# Reshaping an antibody against YecH

A phenylalanine on a helix of YecH, an uncharacterized Escherichia coli protein, sits where three loops of this antibody Fv meet. Nearby, a strand offers backbone hydrogen bonds, and lysines mark the end of the helix.

Target sequence: MDSIHGHEVLNMMIESGEQYTHASLEAAIKARFGEQARFHTCSAEGMTAGELVAFLAAKGKFIPSKDGFSTDQSKICRH

Starting design: VH: QVQLQQSGPRLVRPSQTLSLTCAISGDSVSSSDSTWSWIRQSPSRGLEWLGRTYYRSSWYDDYAVSVKSRITVNPDTSRNQFTLQLNSVTPEDTALYYCARSSSDDDRLGMEFDYWGQGTLVTVSS VL: QSALTQPASVSGSPGQSITISCTGTSSNIGIFNLVSWYQQHPDKAPKVLLYEVSKRASGVSSRFSGSKSGNTASLTISGLQAEDQADYHCSSFDVKNPLVFGGGTKLTVL

Folding the sequences together gives this model.
């Protein structure tokens, strides 16, 4: 099973235009990529959806609002 | 060159609020390339990261689980500083407190503390 | 009780190599390549040596190297010098706490 790059989750969020919570984002990732999918970034490998959400939050990749969070193109790593 | 200068009281009574200030020179507290942390050190617990504040299009904060209910880290852009407030202190909060900067880019989490304040030994005692 | 486990002390002779371990779990060191190492001399603030497991901070000697395997990260100091006598601390990203430290290791140069 190929690992999915965390950028694809950021792109999914941008395409949907939705506001998320940790729980709703995890559910959306699982619906889009599968319950058993694994994720990676430059500094992490083999993450579950929940672990990826925690990692992206800690990197400041989410833009908070009163109703949850979103992201935008400026948060996507160019390298 | 970045420098961090700490100030604040060195003796705090139990149940009171510990407040410390870290003044920054050579960088901006609102720099999108930096994060601003408080870390403490004690003989029994070693180094403990307490929390941080940083600016990335908006202000963010993160706090260690062990202190999350009692801690606030606030930036002050007008004075180019950031503060620690730790409420309801007990003698277990006695420690050497440091402020520290970490730089980060898109792929780093600010895990590299490259500049540290001079340290403030805070005693919590009656 | 630190989230990451380091030996309390390590010793070596000048010229030798020594290794300091830092053991965590799959929720920190196991998944993430975000281990940092710090050197701390008495009465001084810690100084960063390595970040992202093996990358050296600016100005740090190539005598300091890092690696990880499974849930254990390692700092290796080659060509041990008297000035290397200090406390050494590891840190990592953690899913729950975002940042955790080891308990520290006292290196004695004999």
């Amino acid at each position: 099973m190929d690992s999915i790059h965390g950028h694809e989750v950021l792109n999914m969020m941008i395409e949907s235009g939705e506001q998320y919570t940790h729980a709703s984002l995890e559910a959306a990732i699982k619906a889009r990529f599968g319950e058993q999918a694994r994720f990676h970034t430059c500094s992490a490998e083999g993450m579950t959806a929940g672990e990826l959400v925690a990692f992206l939050a800690a990197k400041g990749k989410f833009i908070p609002s009163k109703d949850g969070f979103s992201t935008d193109q400026s948060k996507i790593c160019r390298h | 060159q970045v420098q961090l200068q700490q100030s604040g009281p060195r003796l705090v009574r139990p149940s009171q609020t510990l407040s410390l200030t870290c003044a920054i020179s050579g960088d901006s507290v609102s720099s999108s390339d930096s994060t601003w942390s408080w870390i403490r050190q004690s003989p029994s617990r070693g180094l403990e990261w307490l929390g941080r504040t940083y600016y990335r299009s908006s202000w963010y904060d993160d706090y260690a689980v062990s202190v999350k209910s009692r801690i606030t880290v606030n930036p002050d852009t007008s004075r180019n500083q950031f503060t620690l407030q730790l409420n309801s202190v007990t003698p277990e909060d006695t420690a050497l407190y440091y402020c520290a900067r970490s730089s980060s880019d898109d792929d780093r989490l600010g895990m590299e503390f490259d500049y540290w304040g001079q340290g403030t030994l805070v005693t919590v005692s009656s | 009780q630190s989230a990451l486990t380091q030996p309390a002390s390590v010793s070596g002779s000048p010229g030798q190599s020594i290794t300091i371990s830092c053991t965590g779990t799959s929720s920190n060191i196991g998944i993430f390549n975000l281990v940092s190492w710090y050197q701390q001399h008495p009465d001084k603030a810690p100084k960063v040596l390595l970040y992202e497991v093996s990358k050296r901070a600016s100005g740090v000697s190539s005598r300091f190297s890092g690696s990880k395997s499974g849930n254990t990260a390692s700092l290796t100091i080659s060509g041990l010098q008297a000035e290397d006598q200090a406390d050494y601390h590891c840190s990592s990203f953690d899913v729950k706490n975002p940042l955790v430290f080891g308990g520290g290791t006292k290196l004695t140069v004999l």

All structures and binding changes described here are predictions from a computational model, not experimental observations. H: and L: mark the antibody's heavy and light chains, each numbered sequentially, while target residues have no prefix. Each trial modifies the working design, the best so far.

## Trial 1: H:L109S and L:I31V

H:L109 rests against that phenylalanine, F55, along with A58 and K59. L:I31 touches M47 and shares a backbone hydrogen bond with E45. The pair of smaller side chains comes out about level in the prediction, so the starting design stays. The pose is too uncertain to interpret.

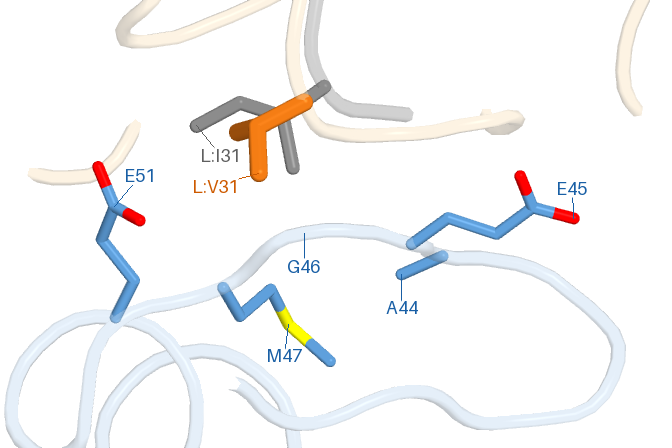
L:I31V near E45 and M47, with the old side chain gray, the new one orange and target residues blue. Each close-up shows one of several predicted models, with close polar atoms joined by dashes; the text counts only contacts that most of the models share.

## Trial 2: L:F93Y and L:V95L

L:F93 contacts F55 and A58, while L:V95 lies against E51. The calculation disfavors these replacements. No reliable pose emerges; the added hydroxyl or the longer side chain might crowd the helix.

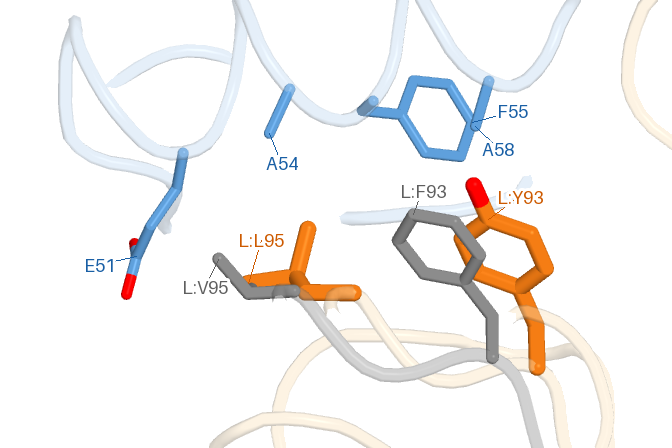
L:F93Y and L:V95L beside E51, A54, F55 and A58.

## Trial 3: H:D107M and L:L34N

The backbone of H:D107 hydrogen-bonds to K59, and L:L34 touches S43. This variant comes out behind in the prediction, without a dependable structure. Losing a negative charge near lysines could be costly, as could losing the leucine's packing.

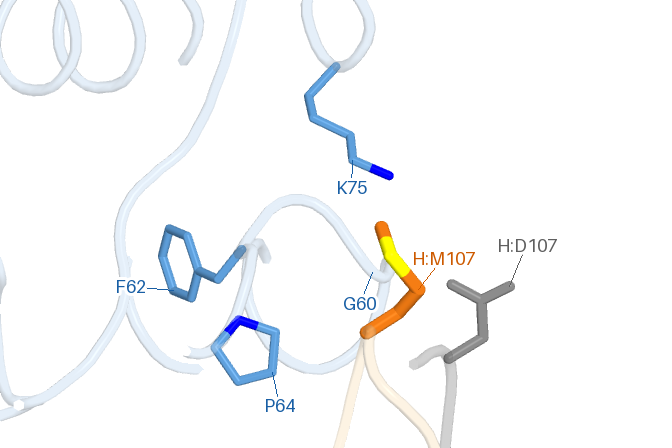
H:D107M with G60, F62, P64 and K75, the old binder superimposed on the new pose.

## Trial 4: H:L109F and L:I31L

These replacements put a ring where H:L109 meets F55, A58 and K59, and shift the branch point where L:I31 meets E45 and M47. The combination is computed to be favorable and becomes the working design.

H:F109 keeps the same partners, while L:L31 now lies against G46 and E51. Elsewhere, H:Y60 gains hydrogen bonds to K75 and the G60 backbone. A closer fit may explain the gain, though neither replacement can be credited alone.

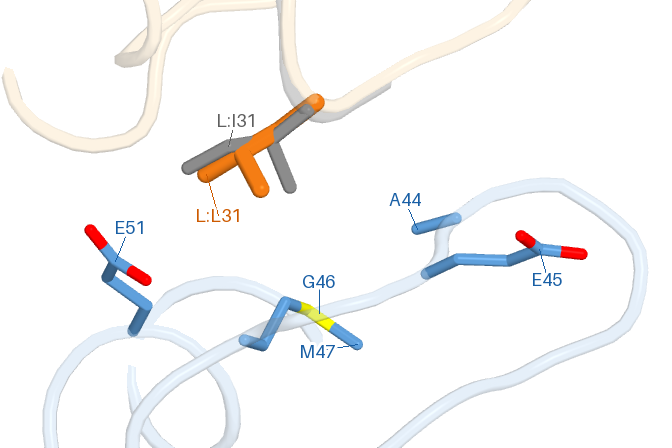
L:I31L alongside E45, G46, M47 and E51.

## Trial 5: L:V95M

L:V95, which touches E51, becomes a long, flexible methionine. The calculation strongly disfavors it. The new contacts are uncertain, but there may be room here for only a compact side chain.

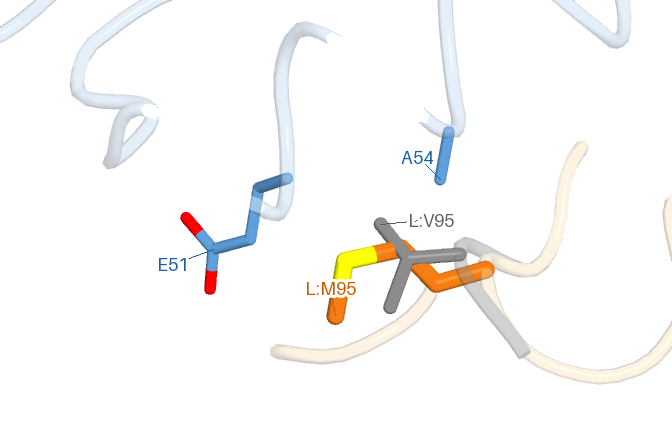
L:V95M next to E51 and A54.

## Trial 6: L:N33Y

L:N33 pairs with S43 through a backbone hydrogen bond. Tyrosine comes out ahead in the prediction and is carried forward. The bond survives, and the residue now also rests on S43 and E45. The ring probably helps by covering more target surface while leaving the backbone pairing intact.

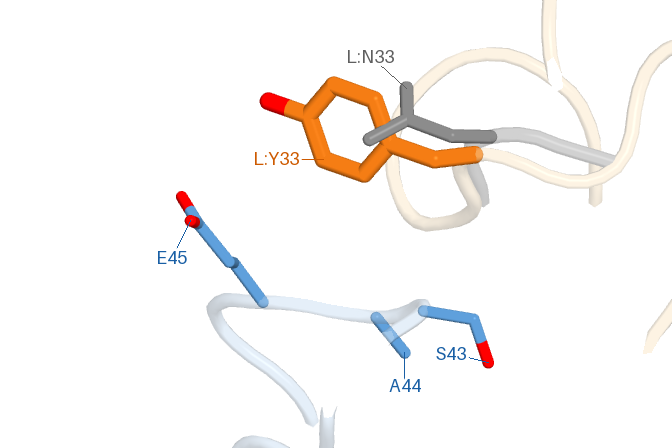
L:N33Y beside S43, A44 and E45.

## Trial 7: H:R108D

This replacement reverses the charge of H:R108, whose backbone hydrogen-bonds to K59. It is computed to be unfavorable. The aspartate only grazes K59, and H:Y54 loses its hydrogen bond and packing with G60. An acid near lysines apparently gains little unless it is positioned to pair with one.

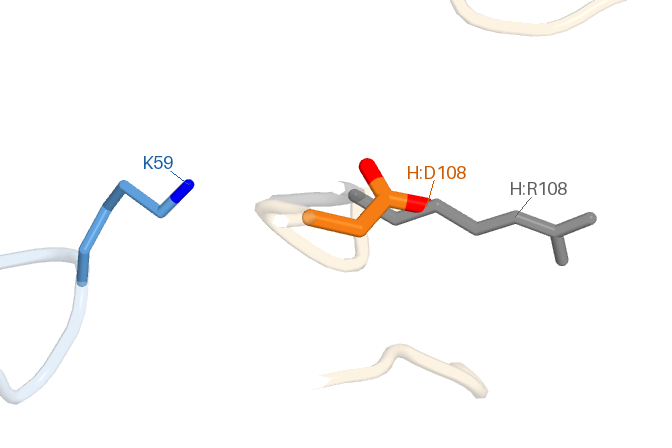
H:R108D near K59.

## Trial 8: L:F93H

L:F93, set against F55 and A58, becomes a smaller, more polar histidine. The variant falls far behind in the prediction. No trustworthy pose is available, but this result and trial 2 are consistent with a patch that prefers a nonpolar ring.

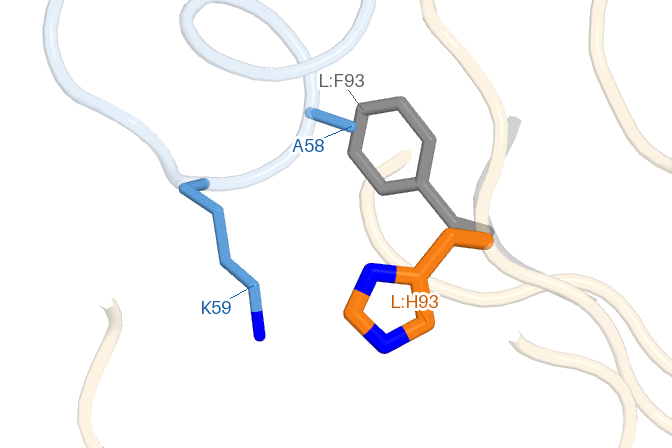
L:F93H near A58 and K59, with the old binder overlaid on the new pose.

## Trial 9: H:R108D and H:F109P

H:R108 bonds to K59 through its backbone, and neighboring H:F109 covers F55, A58 and K59. The calculation favors replacing them together, and both replacements enter the working design.

H:D108 now forms a salt bridge with K61, and both new residues lie against K59, although H:Y54 lets go of G60 and H:R56 loses a hydrogen bond to K75. Since the aspartate alone is disfavored, proline makes the difference in this setting. Its constrained backbone may shape the loop so that the acid reaches K61.

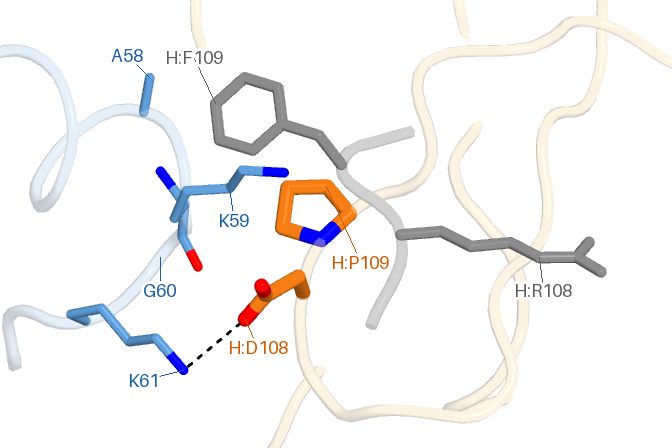
H:R108D and H:F109P with A58, K59, G60 and K61, the old binder superimposed on the new pose.

## Trial 10: H:G110K and L:L31V

H:G110 has no persistent target contact, whereas L:L31 bonds to the E45 backbone and touches G46, M47 and E51. The result is computed to be highly unfavorable.

Valine keeps the bond and M47 but no longer reaches G46 or E51. H:D108 also loses its packing against K59, and H:Y60 its bond to K75. The cause could be the shorter side chain, a heavy-chain loop disturbed by losing glycine, or both.

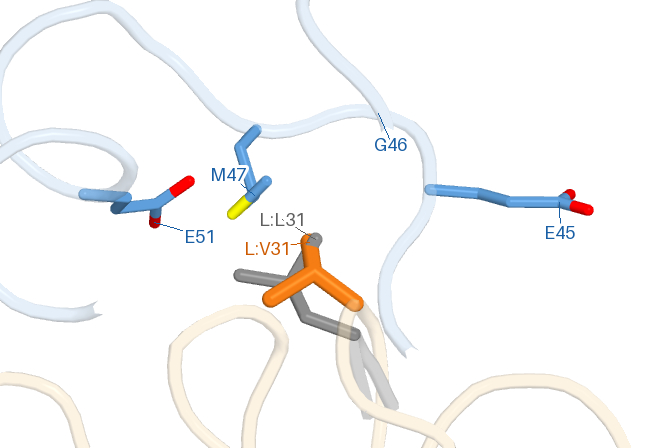
L:L31V beside E45, G46, M47 and E51.

## Trial 11: H:R56Q and L:V95A

H:R56 just brushes K75, and L:V95 sits against E51. The prediction puts this pair far behind the working design. Glutamine makes no lasting contact, while alanine still touches E51. H:Y60 loses its bond to K75, yet H:D108 gains a salt bridge with K59. These mixed changes do not explain so large a drop.

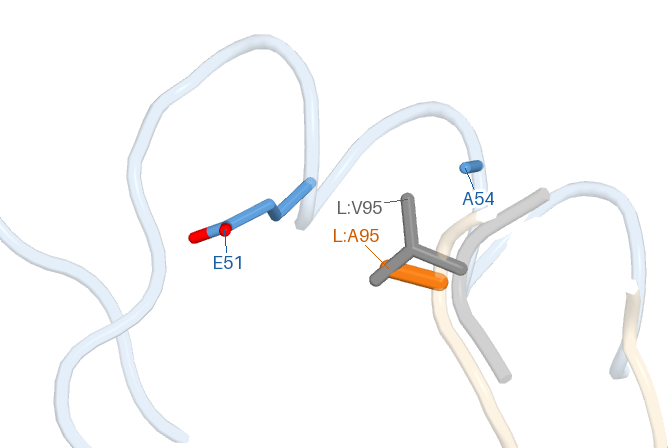
L:V95A with E51 and A54.

## Trial 12: H:T35V and L:V95A

The same shortening of L:V95 beside E51 now accompanies a replacement at H:T35, which has no stable target contact. This too is strongly disfavored by the calculation.

H:V35 stays off the target, and alanine merely skims A54. H:Y54 gains hydrogen bonds, but the K61 salt bridge and the H:Y60 bond to K75 disappear. Alanine may be too small, although it is never tested alone.

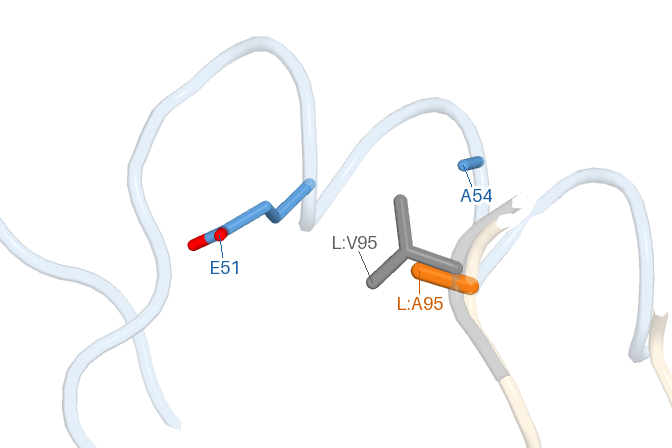
L:V95A in this variant, near E51 and A54.

## Trial 13: H:D108R and L:L31I

Two starting residues return, replacing H:D108, which contacts K59 and K61, and L:L31, which contacts E45, G46, M47 and E51. The computed effect is very unfavorable.

Arginine hardly reaches K59, the salt bridge is gone, and H:P109 slips off K59. Isoleucine retains every partner but G46. A positive charge near the lysines is a plausible cause, though the two effects cannot be separated.

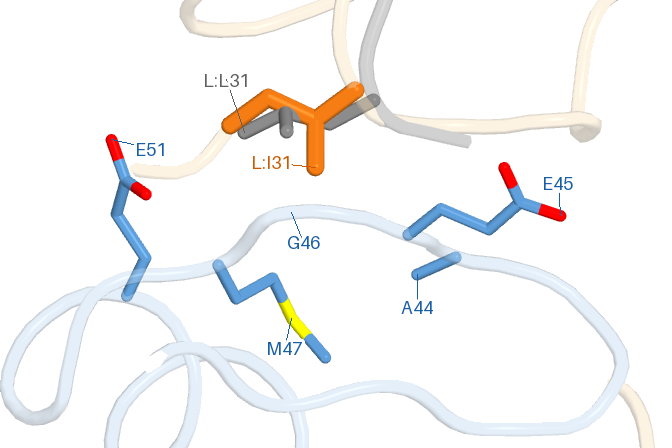
L:L31I near E45, G46, M47 and E51.

## Trial 14: L:F32W

L:F32 nestles among A44, M47 and F55. Tryptophan comes out far behind in the prediction. Its placement is unresolved, but the double ring may be too bulky for this hydrophobic spot.

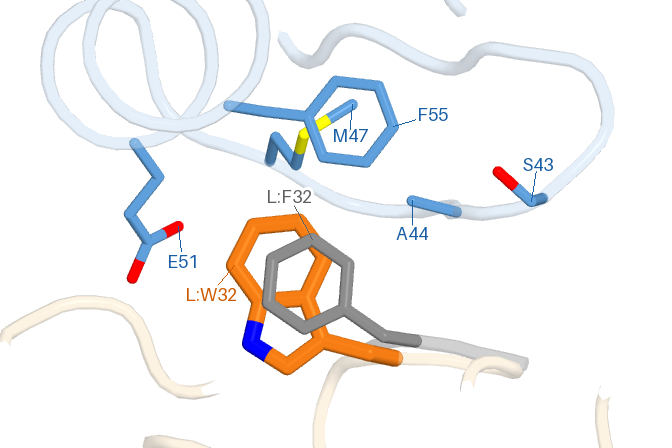
L:F32W among S43, A44, M47, E51 and F55.

## Trial 15: H:P109F and L:Y33N

H:P109 touches K59, while L:Y33 bonds to the S43 backbone and covers S43 and E45. The calculation heavily disfavors restoring the earlier residues.

Phenylalanine contacts A58 and K59, but H:D108 loses its salt bridge, and asparagine keeps only the backbone bond. This fits the proposed roles of proline in positioning the acid and tyrosine in adding packing.

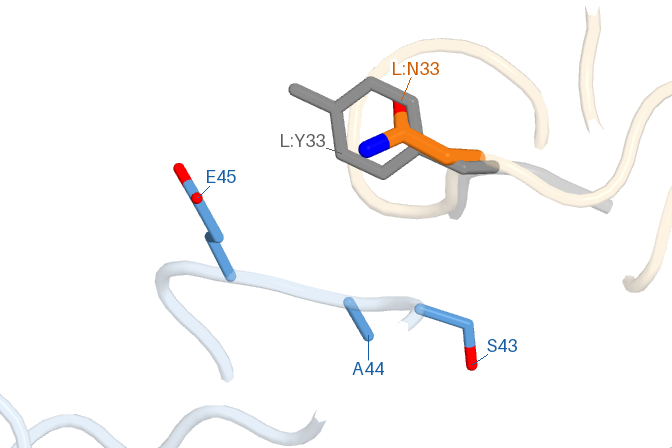
L:Y33N alongside S43, A44 and E45.

## The resulting design: H:R108D, H:L109P, L:I31L and L:N33Y

The working design from trial 9 is the best overall. It comes out far ahead of the start in the prediction, with moderate confidence in its modelled interface.

Final sequence: VH: QVQLQQSGPRLVRPSQTLSLTCAISGDSVSSSDSTWSWIRQSPSRGLEWLGRTYYRSSWYDDYAVSVKSRITVNPDTSRNQFTLQLNSVTPEDTALYYCARSSSDDDDPGMEFDYWGQGTLVTVSS VL: QSALTQPASVSGSPGQSITISCTGTSSNIGLFYLVSWYQQHPDKAPKVLLYEVSKRASGVSSRFSGSKSGNTASLTISGLQAEDQADYHCSSFDVKNPLVFGGGTKLTVL

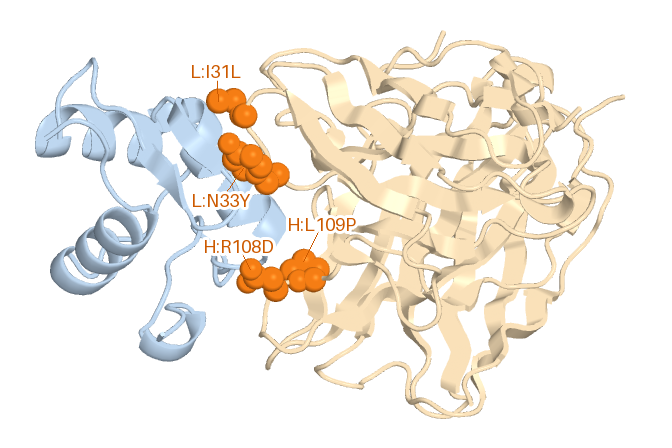
The whole complex, with YecH pale blue, the antibody pale orange and side chains that differ from the start as orange spheres.

## What YecH wants from a binder

Around F55, the predictions favor phenylalanines at L:32 and L:93, with valine at L:95 against E51. Along the strand, they favor backbone pairing with S43 and E45, supported by tyrosine at L:33 and, less certainly, leucine at L:31.

Near K59 and K61, they favor aspartate at H:108 when proline follows it. H:R52 and H:Y60 add hydrogen bonds to the target backbone, though neither is varied here.

The calculations argue against a bulkier ring at L:32, a polar ring at L:93, a longer or possibly shorter side chain at L:95, and splitting the aspartate from its proline.